Interviewer: The target is the histidine-specific methyltransferase EgtD from the PVC group, possibly just one domain of it.

Target sequence: MLIGIDLQKDVSVIEAAYNDGEGVTAAFNLNMLARINRELDGNFNLNRFEHQANYNDIEHRIEITIQSLQEQTVQVGDHAIEFAAGEEILTEYSHKYTIEGFAEFAETYGFSLHHHWTDSQNYFGVLHLVVEGATS

Starting binder: QRYFFFVHSKSGEENIDEDLISVLENLIKEVDSPKVKKLLKEMIDVLEEMIDNGYDSFEDDELMKEIARIMYKLHLHHIFFVISLN

This is the structural model for those sequences.
């Protein structure tokens, strides 16, 4: 099995990737509200919410939220949801790995690391994992 | 988040890599981003080179570094791959 993993790197590099100048990650994140409007009869005003992405250096993960910019009430179907100004909705965690840490994790699921490769900057790893006992 | 599974024998059957290429070609038709389309085409080019070199191309560090670079960029666009070799 070949699997790609995002590696631990400078916090500024990680946060810049999730707060890109083209707004790709923000649009992906905020699209959850648009889906709620379309699929669950919500009335979110996306202009009153903001994408947030902050790195947690203790847990080694990016934490992605949607922040309410003001006090507001949103209807979802027949439910009223109140948001305080600055209140955050957690939407995603994305863990950043070391090769050694991921290999150790994979071992608990019966996979052994056979080989790995990284890009020239060591930002991303490709791991060749083999089912335990599947030696050739 | 999207996952692609590709399973093939250790005997190096080439048709397995062609199935992954077909999945990527279909994905190119579904995405709107020119940057993502370009990255998917680069991935197909590397996979085709691997097929041409046979199973031994997984030992080519330069091809595997290219795969890592492309997968990193696709990951930034919320596109993820898992390739099963067995």
């Amino acid at each position: 099995m070949l699997i790609g993993i995002d590696l631990q790197k400078d916090v500024s590099v990680i946060e810049a990737a999730y707060n890109d100048g083209e707004g790709v990650t923000a649009a992906f994140n905020l699209n959850m509200l648009a889906r709620i409007n379309r699929e669950l009869d919500g009335n979110f005003n996306l202009n009153r919410f903001e994408h947030q992405a902050n790195y947690n250096d203790i847990e080694h993960r990016i934490e992605i939220t949607i922040q309410s910019l003001q006090e507001q009430t949103v209807q979802v179907g027949d439910h009223a949801i109140e948001f305080a100004a600055g209140e955050e909705i957690l939407t995603e965690y994305s863990h950043k790995y070391t090769i050694e840490g991921f290999a150790e994790f994979a071992e608990t699921y019966g996979f052994s690391l056979h080989h790995h490769w990284t890009d020239s900057q060591n930002y991303f790893g490709v791991l060749h994992l083999v089912v335990e006992g599947a030696t050739s | 988040q999207r996952y692609f599974f590709f399973v093939h024998s250790k005997s190096g059957e080439e048709n397995i890599d062609e199935d992954l290429i077909s999945v990527l070609e279909n994905l190119i038709k579904e995405v709107d981003s020119p940057k993502v389309k370009k990255l998917l085409k680069e991935m197909i080019d590397v996979l085709e080179e691997m097929i041409d070199n046979g199973y031994d191309s997984f030992e080519d560090d330069e091809l595997m570094k290219e795969i890592a670079r492309i997968m990193y960029k696709l990951h930034l666009h919320h596109i993820f791959f898992v390739i099963s070799l067995n």

Designer: All structures and binding changes here are computed predictions, not observations.

Interviewer: The first round is F58R+D61N+M64Y+L85Q. Binder F58 touches target L2, binder D61 and M64 lie against target W117, and binder L85 meets target L2 and H128. Is the variant predicted to bind more tightly than the starting design?

Designer: No, less tightly. N61 keeps D61's hydrogen bond to target W117, and Y64 covers target L2 and W117. But R58 has no steady partner and Q85 only grazes target H128. Putting polar side chains around a leucine may cost hydrophobic packing.

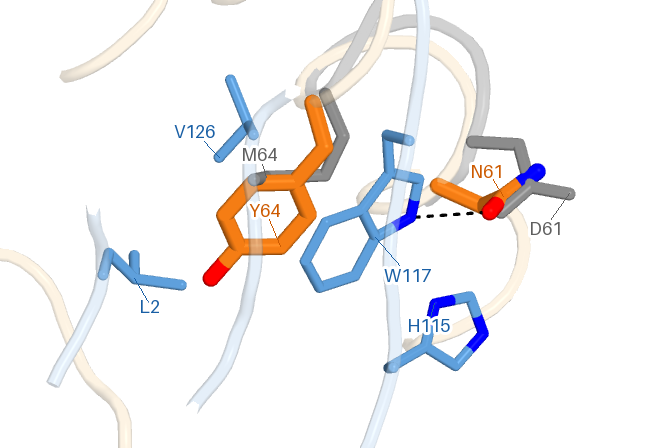
M64Y and D61N near target L2, H115, W117 and V126, with old side chains gray, new ones orange and target residues blue. Here and below, any dashes link polar atoms that lie close in one sampled model; the discussion ignores those that don't recur across predictions.

Interviewer: Next is A68V+Y72M, in the binder's third helix. A68 sits against target T118 and D119, and Y72 against target Y123 and F124. Keep or toss, going by predicted binding?

Designer: Toss; it worsens greatly. No reliable binding arrangement emerges. Valine may crowd a space suited to alanine, or methionine may replace the ring poorly.

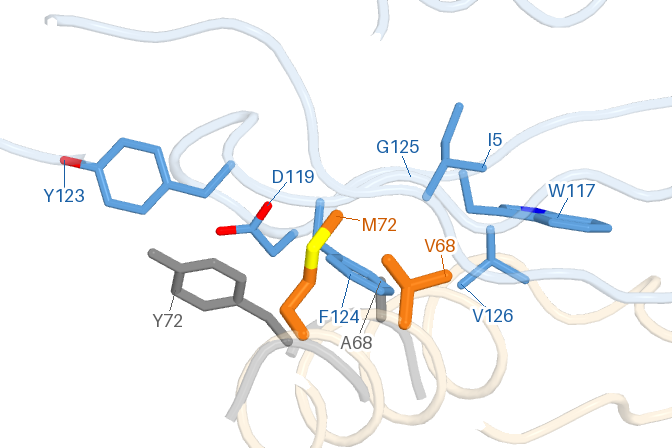
Y72M and A68V laid onto the earlier design's pose, near target W117, D119, Y123 and F124.

Interviewer: Consider M64F+K65T+H75V+I83M. Binder M64 contacts target W117, binder K65 brushes target T118 and D119, and binder H75 meets target D6 and F124. Binder I83 lies against target L2, hydrogen-bonding backbone to backbone. Describe the change in predicted affinity.

Designer: It falls sharply. The binder's placement becomes uncertain, so I can't single out a cause.

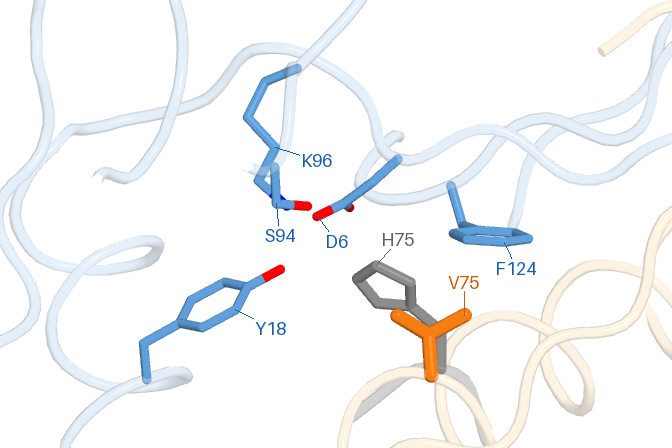
H75V laid onto the earlier design's pose, near target D6, Y18, S94, K96 and F124.

Interviewer: In H78Q+V82A, binder H78 starts against target F28, and binder V82 against target M1 and I3. In which direction does this push predicted binding?

Designer: Downward. Q78 still touches target F28, and binder H75 gains a hydrogen bond to target D6, but A82 merely skims target L2. Lost packing along the binder's second strand is a plausible cause.

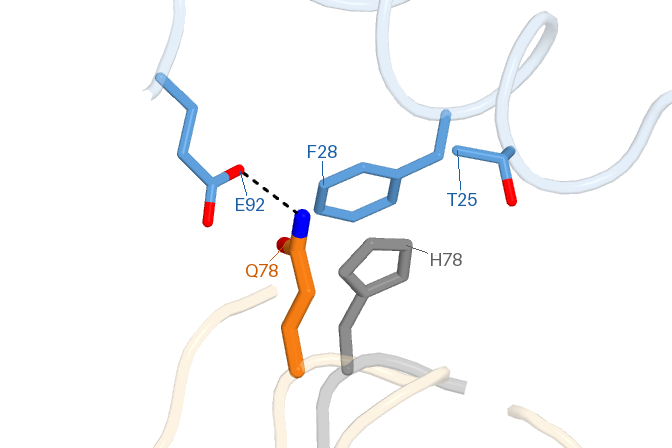
H78Q near target T25, F28 and E92.

Interviewer: Binder K35, in the second helix, forms a salt bridge with target E22. Would K35R be expected to raise or lower binding relative to the running best?

Designer: Neither; it likely stays about the same. Arginine preserves the bridge, suggesting either positive side chain serves. Binder R2 gains contact with target F28, and binder H75 hydrogen-bonds to target D6, without evident benefit.

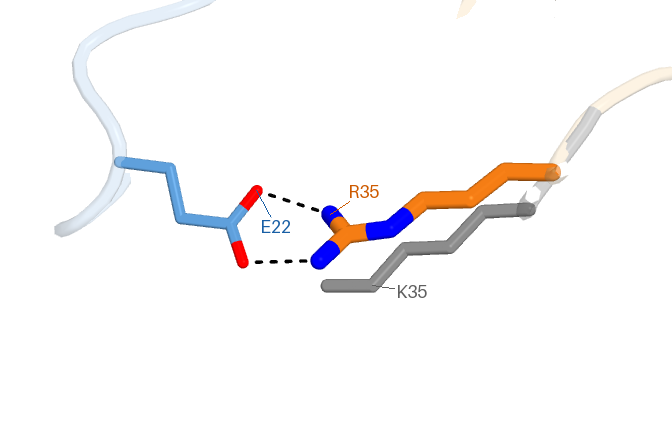
K35R beside target E22.

Interviewer: Now V7I+K65E. Binder V7, in the first strand, has no steady target contact, while binder K65 brushes target T118 and D119. Is the variant predicted to bind more tightly than the running best?

Designer: No, about as tightly. I7 stays out of the interface. E65 reaches target D119 and S120, hydrogen-bonding to the latter's backbone. Placing an acid beside an aspartate might offset that gain.

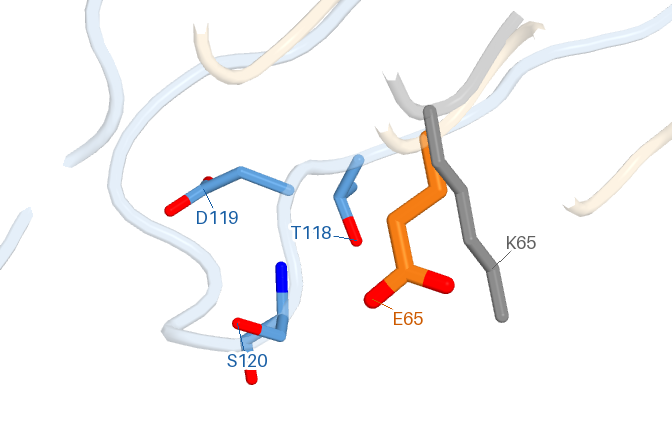
K65E near target T118, D119 and S120.

Interviewer: K65S+H78R replaces that same lysine and the binder's loop histidine against target F28. Keep or toss, on the prediction?

Designer: Keep; predicted binding improves, and this becomes the running best. S65 hydrogen-bonds to the backbone of target T118, and R78 forms a salt bridge with target E92. A short hydroxyl side chain and a long positive one each find a suitable partner, so either or both could contribute.

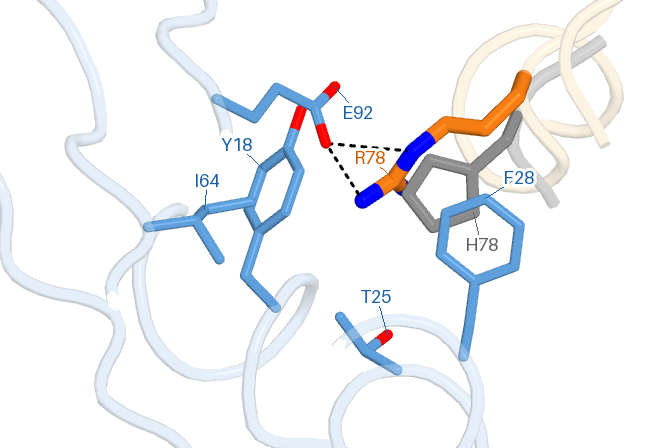
H78R near target Y18, T25, F28, I64 and E92.

Interviewer: Take A68G+R69Y+Y72G+I83F. Binder A68 and R69 meet the target around D119, the arginine only lightly. Binder Y72 contacts target Y123 and F124, and binder I83 pairs with target L2. What happens to predicted affinity?

Designer: It drops steeply, with no dependable placement of the binder. The glycines remove packing surface and may loosen the helix, though the added aromatic rings could also interfere.

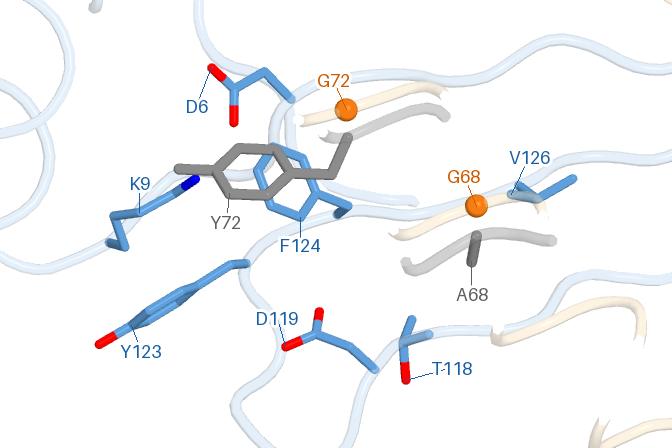
Y72G and A68G near target T118, D119, Y123 and F124.

Interviewer: Next comes I67A+Y72H+R78K+L85I. Binder I67 grazes target V126, and binder Y72 rests on target Y123 and F124. Binder R78 bridges to target E92, and binder L85 touches target H128. Which way does predicted binding move?

Designer: Downward. H72 and K78 retain those partners, I85 switches to target L2, and A67 loses its contact. Binder K35 also lets go of target E22, and binder D61 of target W117. Those indirect losses may explain the decline.

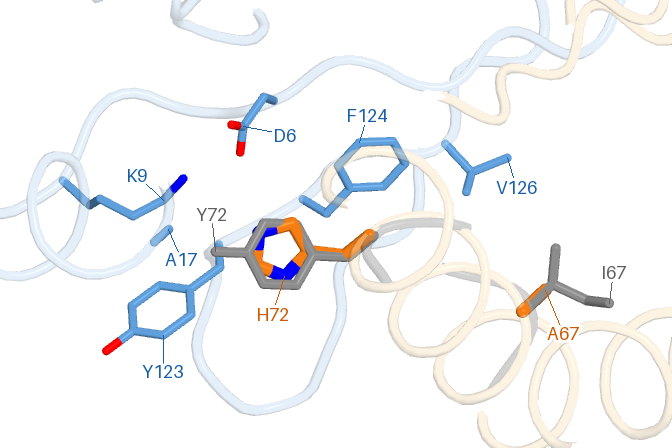
Y72H and I67A near target Y123, F124 and V126.

Interviewer: Y72W+R78L changes the binder's ring on target Y123 and F124, and its bridge to target E92. Would that be expected to raise or lower binding?

Designer: Lower it considerably, most likely. W72 keeps both aromatic neighbors and L78 settles against target F28, but the bridge disappears, as does binder V82's contact with target I3. Losing the charge probably hurts, and tryptophan's bulk may add to the cost.

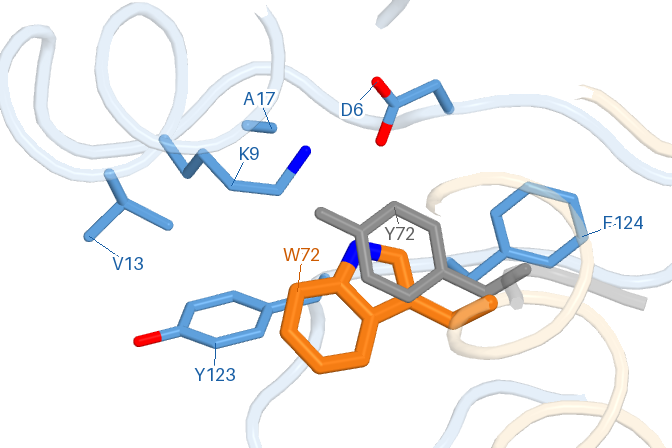
Y72W near target D6, K9, Y123 and F124.

Interviewer: R78A alone replaces the binder arginine paired with target E92. Is this variant predicted to bind more tightly than the running best?

Designer: No, less tightly. Alanine makes no steady target contact. This isolates a contribution from R78, probably through its salt bridge.

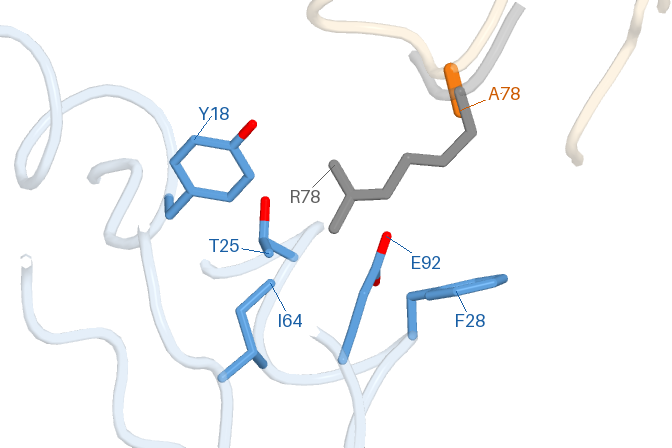
R78A near target Y18, T25, F28, I64 and E92.

Interviewer: Now F58M+R69Q+M71V+I83Y. Binder F58 contacts target L2 and W117, and binder R69 grazes target D119. Binder M71 rests on target F124, and binder I83 on target L2. Keep or toss, by predicted binding?

Designer: Toss; it is much weaker in the model. M58, Q69 and V71 keep their partners, with M58 adding target H128. Y83 retains the backbone bond to target L2 but loses the packing. Binder A68 also parts from target D119, and binder V82 from target I3. A poorer fit along the strand may contribute.

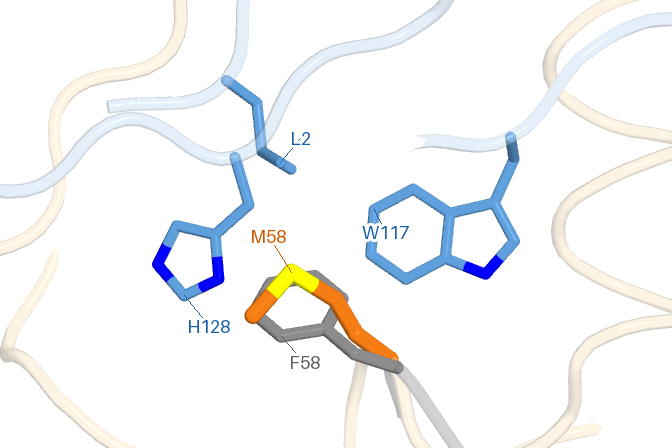
F58M near target L2, W117 and H128.

Interviewer: In Q1F+D61N+A68E+R69G, binder Q1 initially skims target F28, and binder D61 hydrogen-bonds to target W117. Binder A68 and R69 face target D119. Describe the change in predicted affinity.

Designer: It falls a long way, and the model finds no convincing arrangement. Glutamate at 68 would bring bulk and negative charge beside target D119, though that is only one candidate explanation.

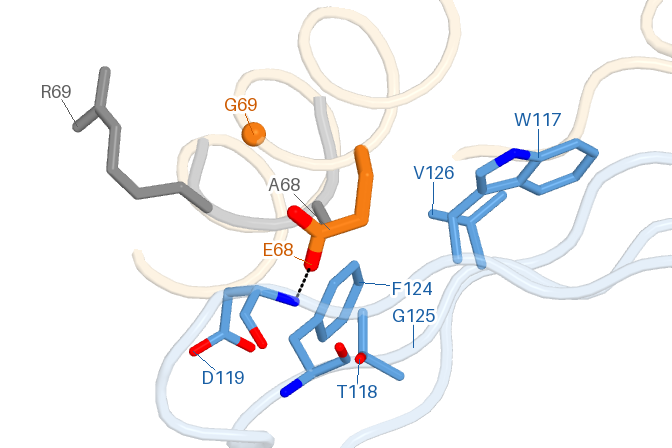
A68E and R69G laid onto the earlier design's pose, near target W117, T118, D119 and F124.

Interviewer: Binder H75, in the third helix, touches target D6 and F124. In which direction does H75I push predicted binding?

Designer: Strongly downward. I75 keeps target F124 but loses target D6, the binder shifts, and its V82 leaves target I3. Histidine can both meet an aromatic ring and hydrogen-bond to an acid, which may be why it suits this spot. The earlier variant containing H75V fits that reading.

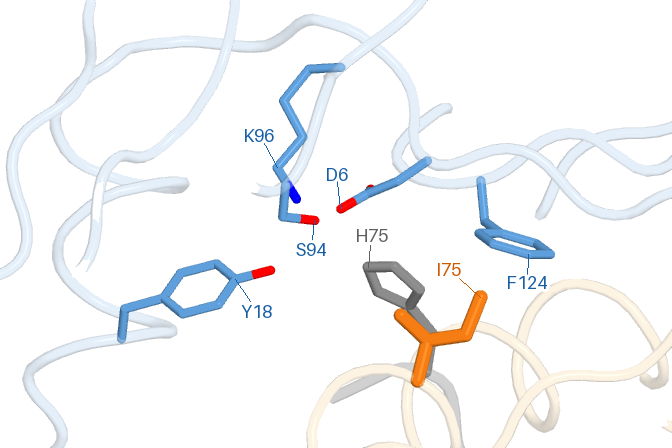
H75I near target D6, Y18, S94, K96 and F124.

Interviewer: Binder Y55 sits in a loop without steady target contact. Would Y55S be expected to raise or lower binding?

Designer: Neither; it would likely change little. Serine finds no partner either, consistent with a position outside the interface.

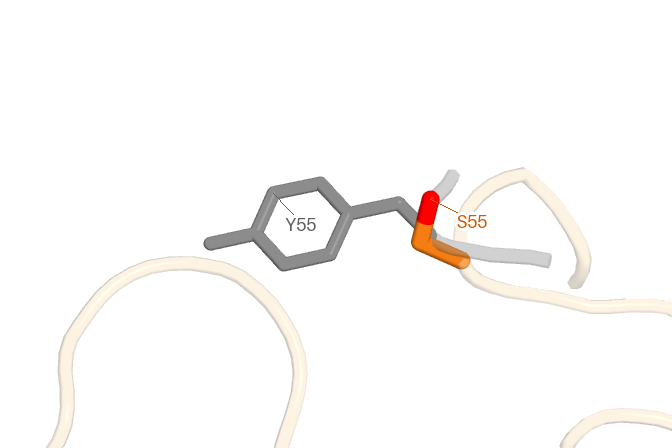
Y55S, with no target residue close enough to draw.

Interviewer: Binder F80, in the second strand, also lacks steady target contact. Is F80S predicted to bind more tightly than the running best?

Designer: Yes, more tightly, and it is carried forward. S80 has no steady target contact either, so the contacts don't explain the gain.

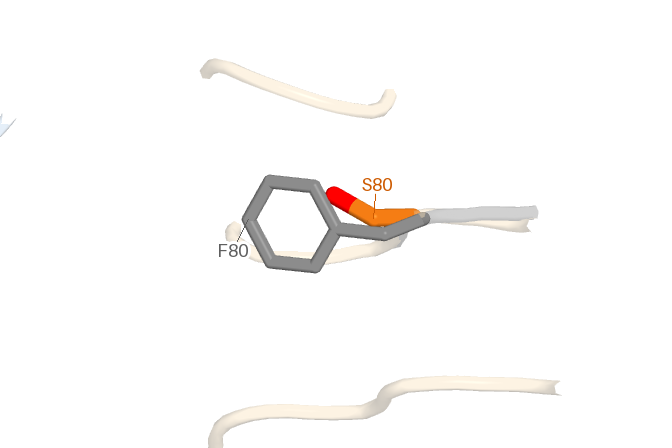
F80S, with no target residue close enough to draw.

Interviewer: Consider Q1S+R2F+D17L+Y72R. Binder Q1 grazes target F28, binder R2 now bridges to target E92, and binder D17 has no steady target partner. Binder Y72 touches target D6, Y123 and F124. Keep or toss, on the prediction?

Designer: Keep; predicted binding improves. S1 still grazes target F28, while F2 and L17 have no steady partners. R72 lies against target Y123 and F124, and binder S65 adds a hydrogen bond to the backbone of target S120. Arginine's flat end can pack against rings, but here it also approaches positively charged target K9. With that and the lost bridge, the cause of the gain is unclear.

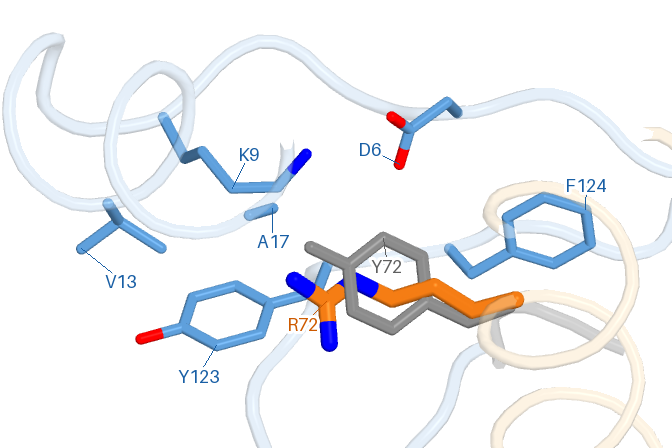
Y72R near target D6, K9, Y123 and F124.

Interviewer: Which design is best overall?

Designer: That one, predicted to bind far better than the start, with a confidently modelled interface. It carries Q1S+R2F+D17L+K65S+Y72R+H78R+F80S.

Final binder: SFYFFFVHSKSGEENILEDLISVLENLIKEVDSPKVKKLLKEMIDVLEEMIDNGYDSFEDDELMSEIARIMRKLHLHRISFVISLN

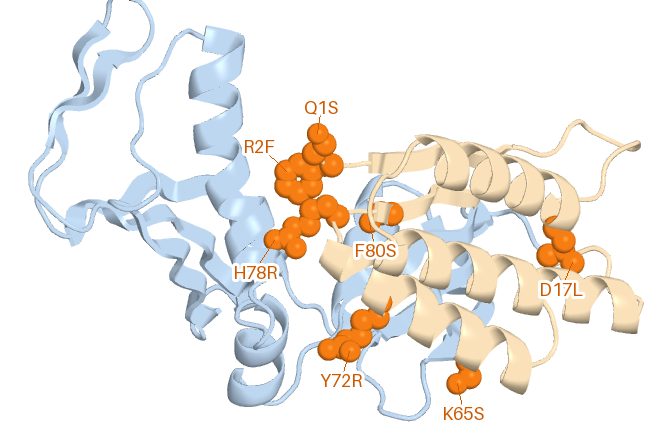
The final complex, with the target pale blue, the binder pale orange and side chains that differ from the start as orange spheres.

Interviewer: What does this target want from a binder?

Designer: The predictions favor a helix laid across target W117 through F124. On the binder, D61 and M64 meet the tryptophan, S65 bonds to the target's backbone, small A68 fits against the target, and M71 and tyrosine or arginine at 72 cover the target's aromatic rings. Binder L76 adds packing on target A17 and Y18.

Single replacements give the firmest support to binder H75, between target D6 and F124, and binder R78, paired with target E92. Lysine or arginine at binder 35 suits target E22. At the target's first strand, the predictions favor hydrophobic binder residues F58, V82, I83 and L85, with I83's backbone pairing intact. Serine is preferred to phenylalanine at 80, for reasons unknown.

Avoid branched hydrophobic residues at 75 and removing the positive charge at 78. More tentatively, because these replacements come in groups, avoid replacing A68 or I83, shrinking V82, or putting polar side chains at 58 and 85.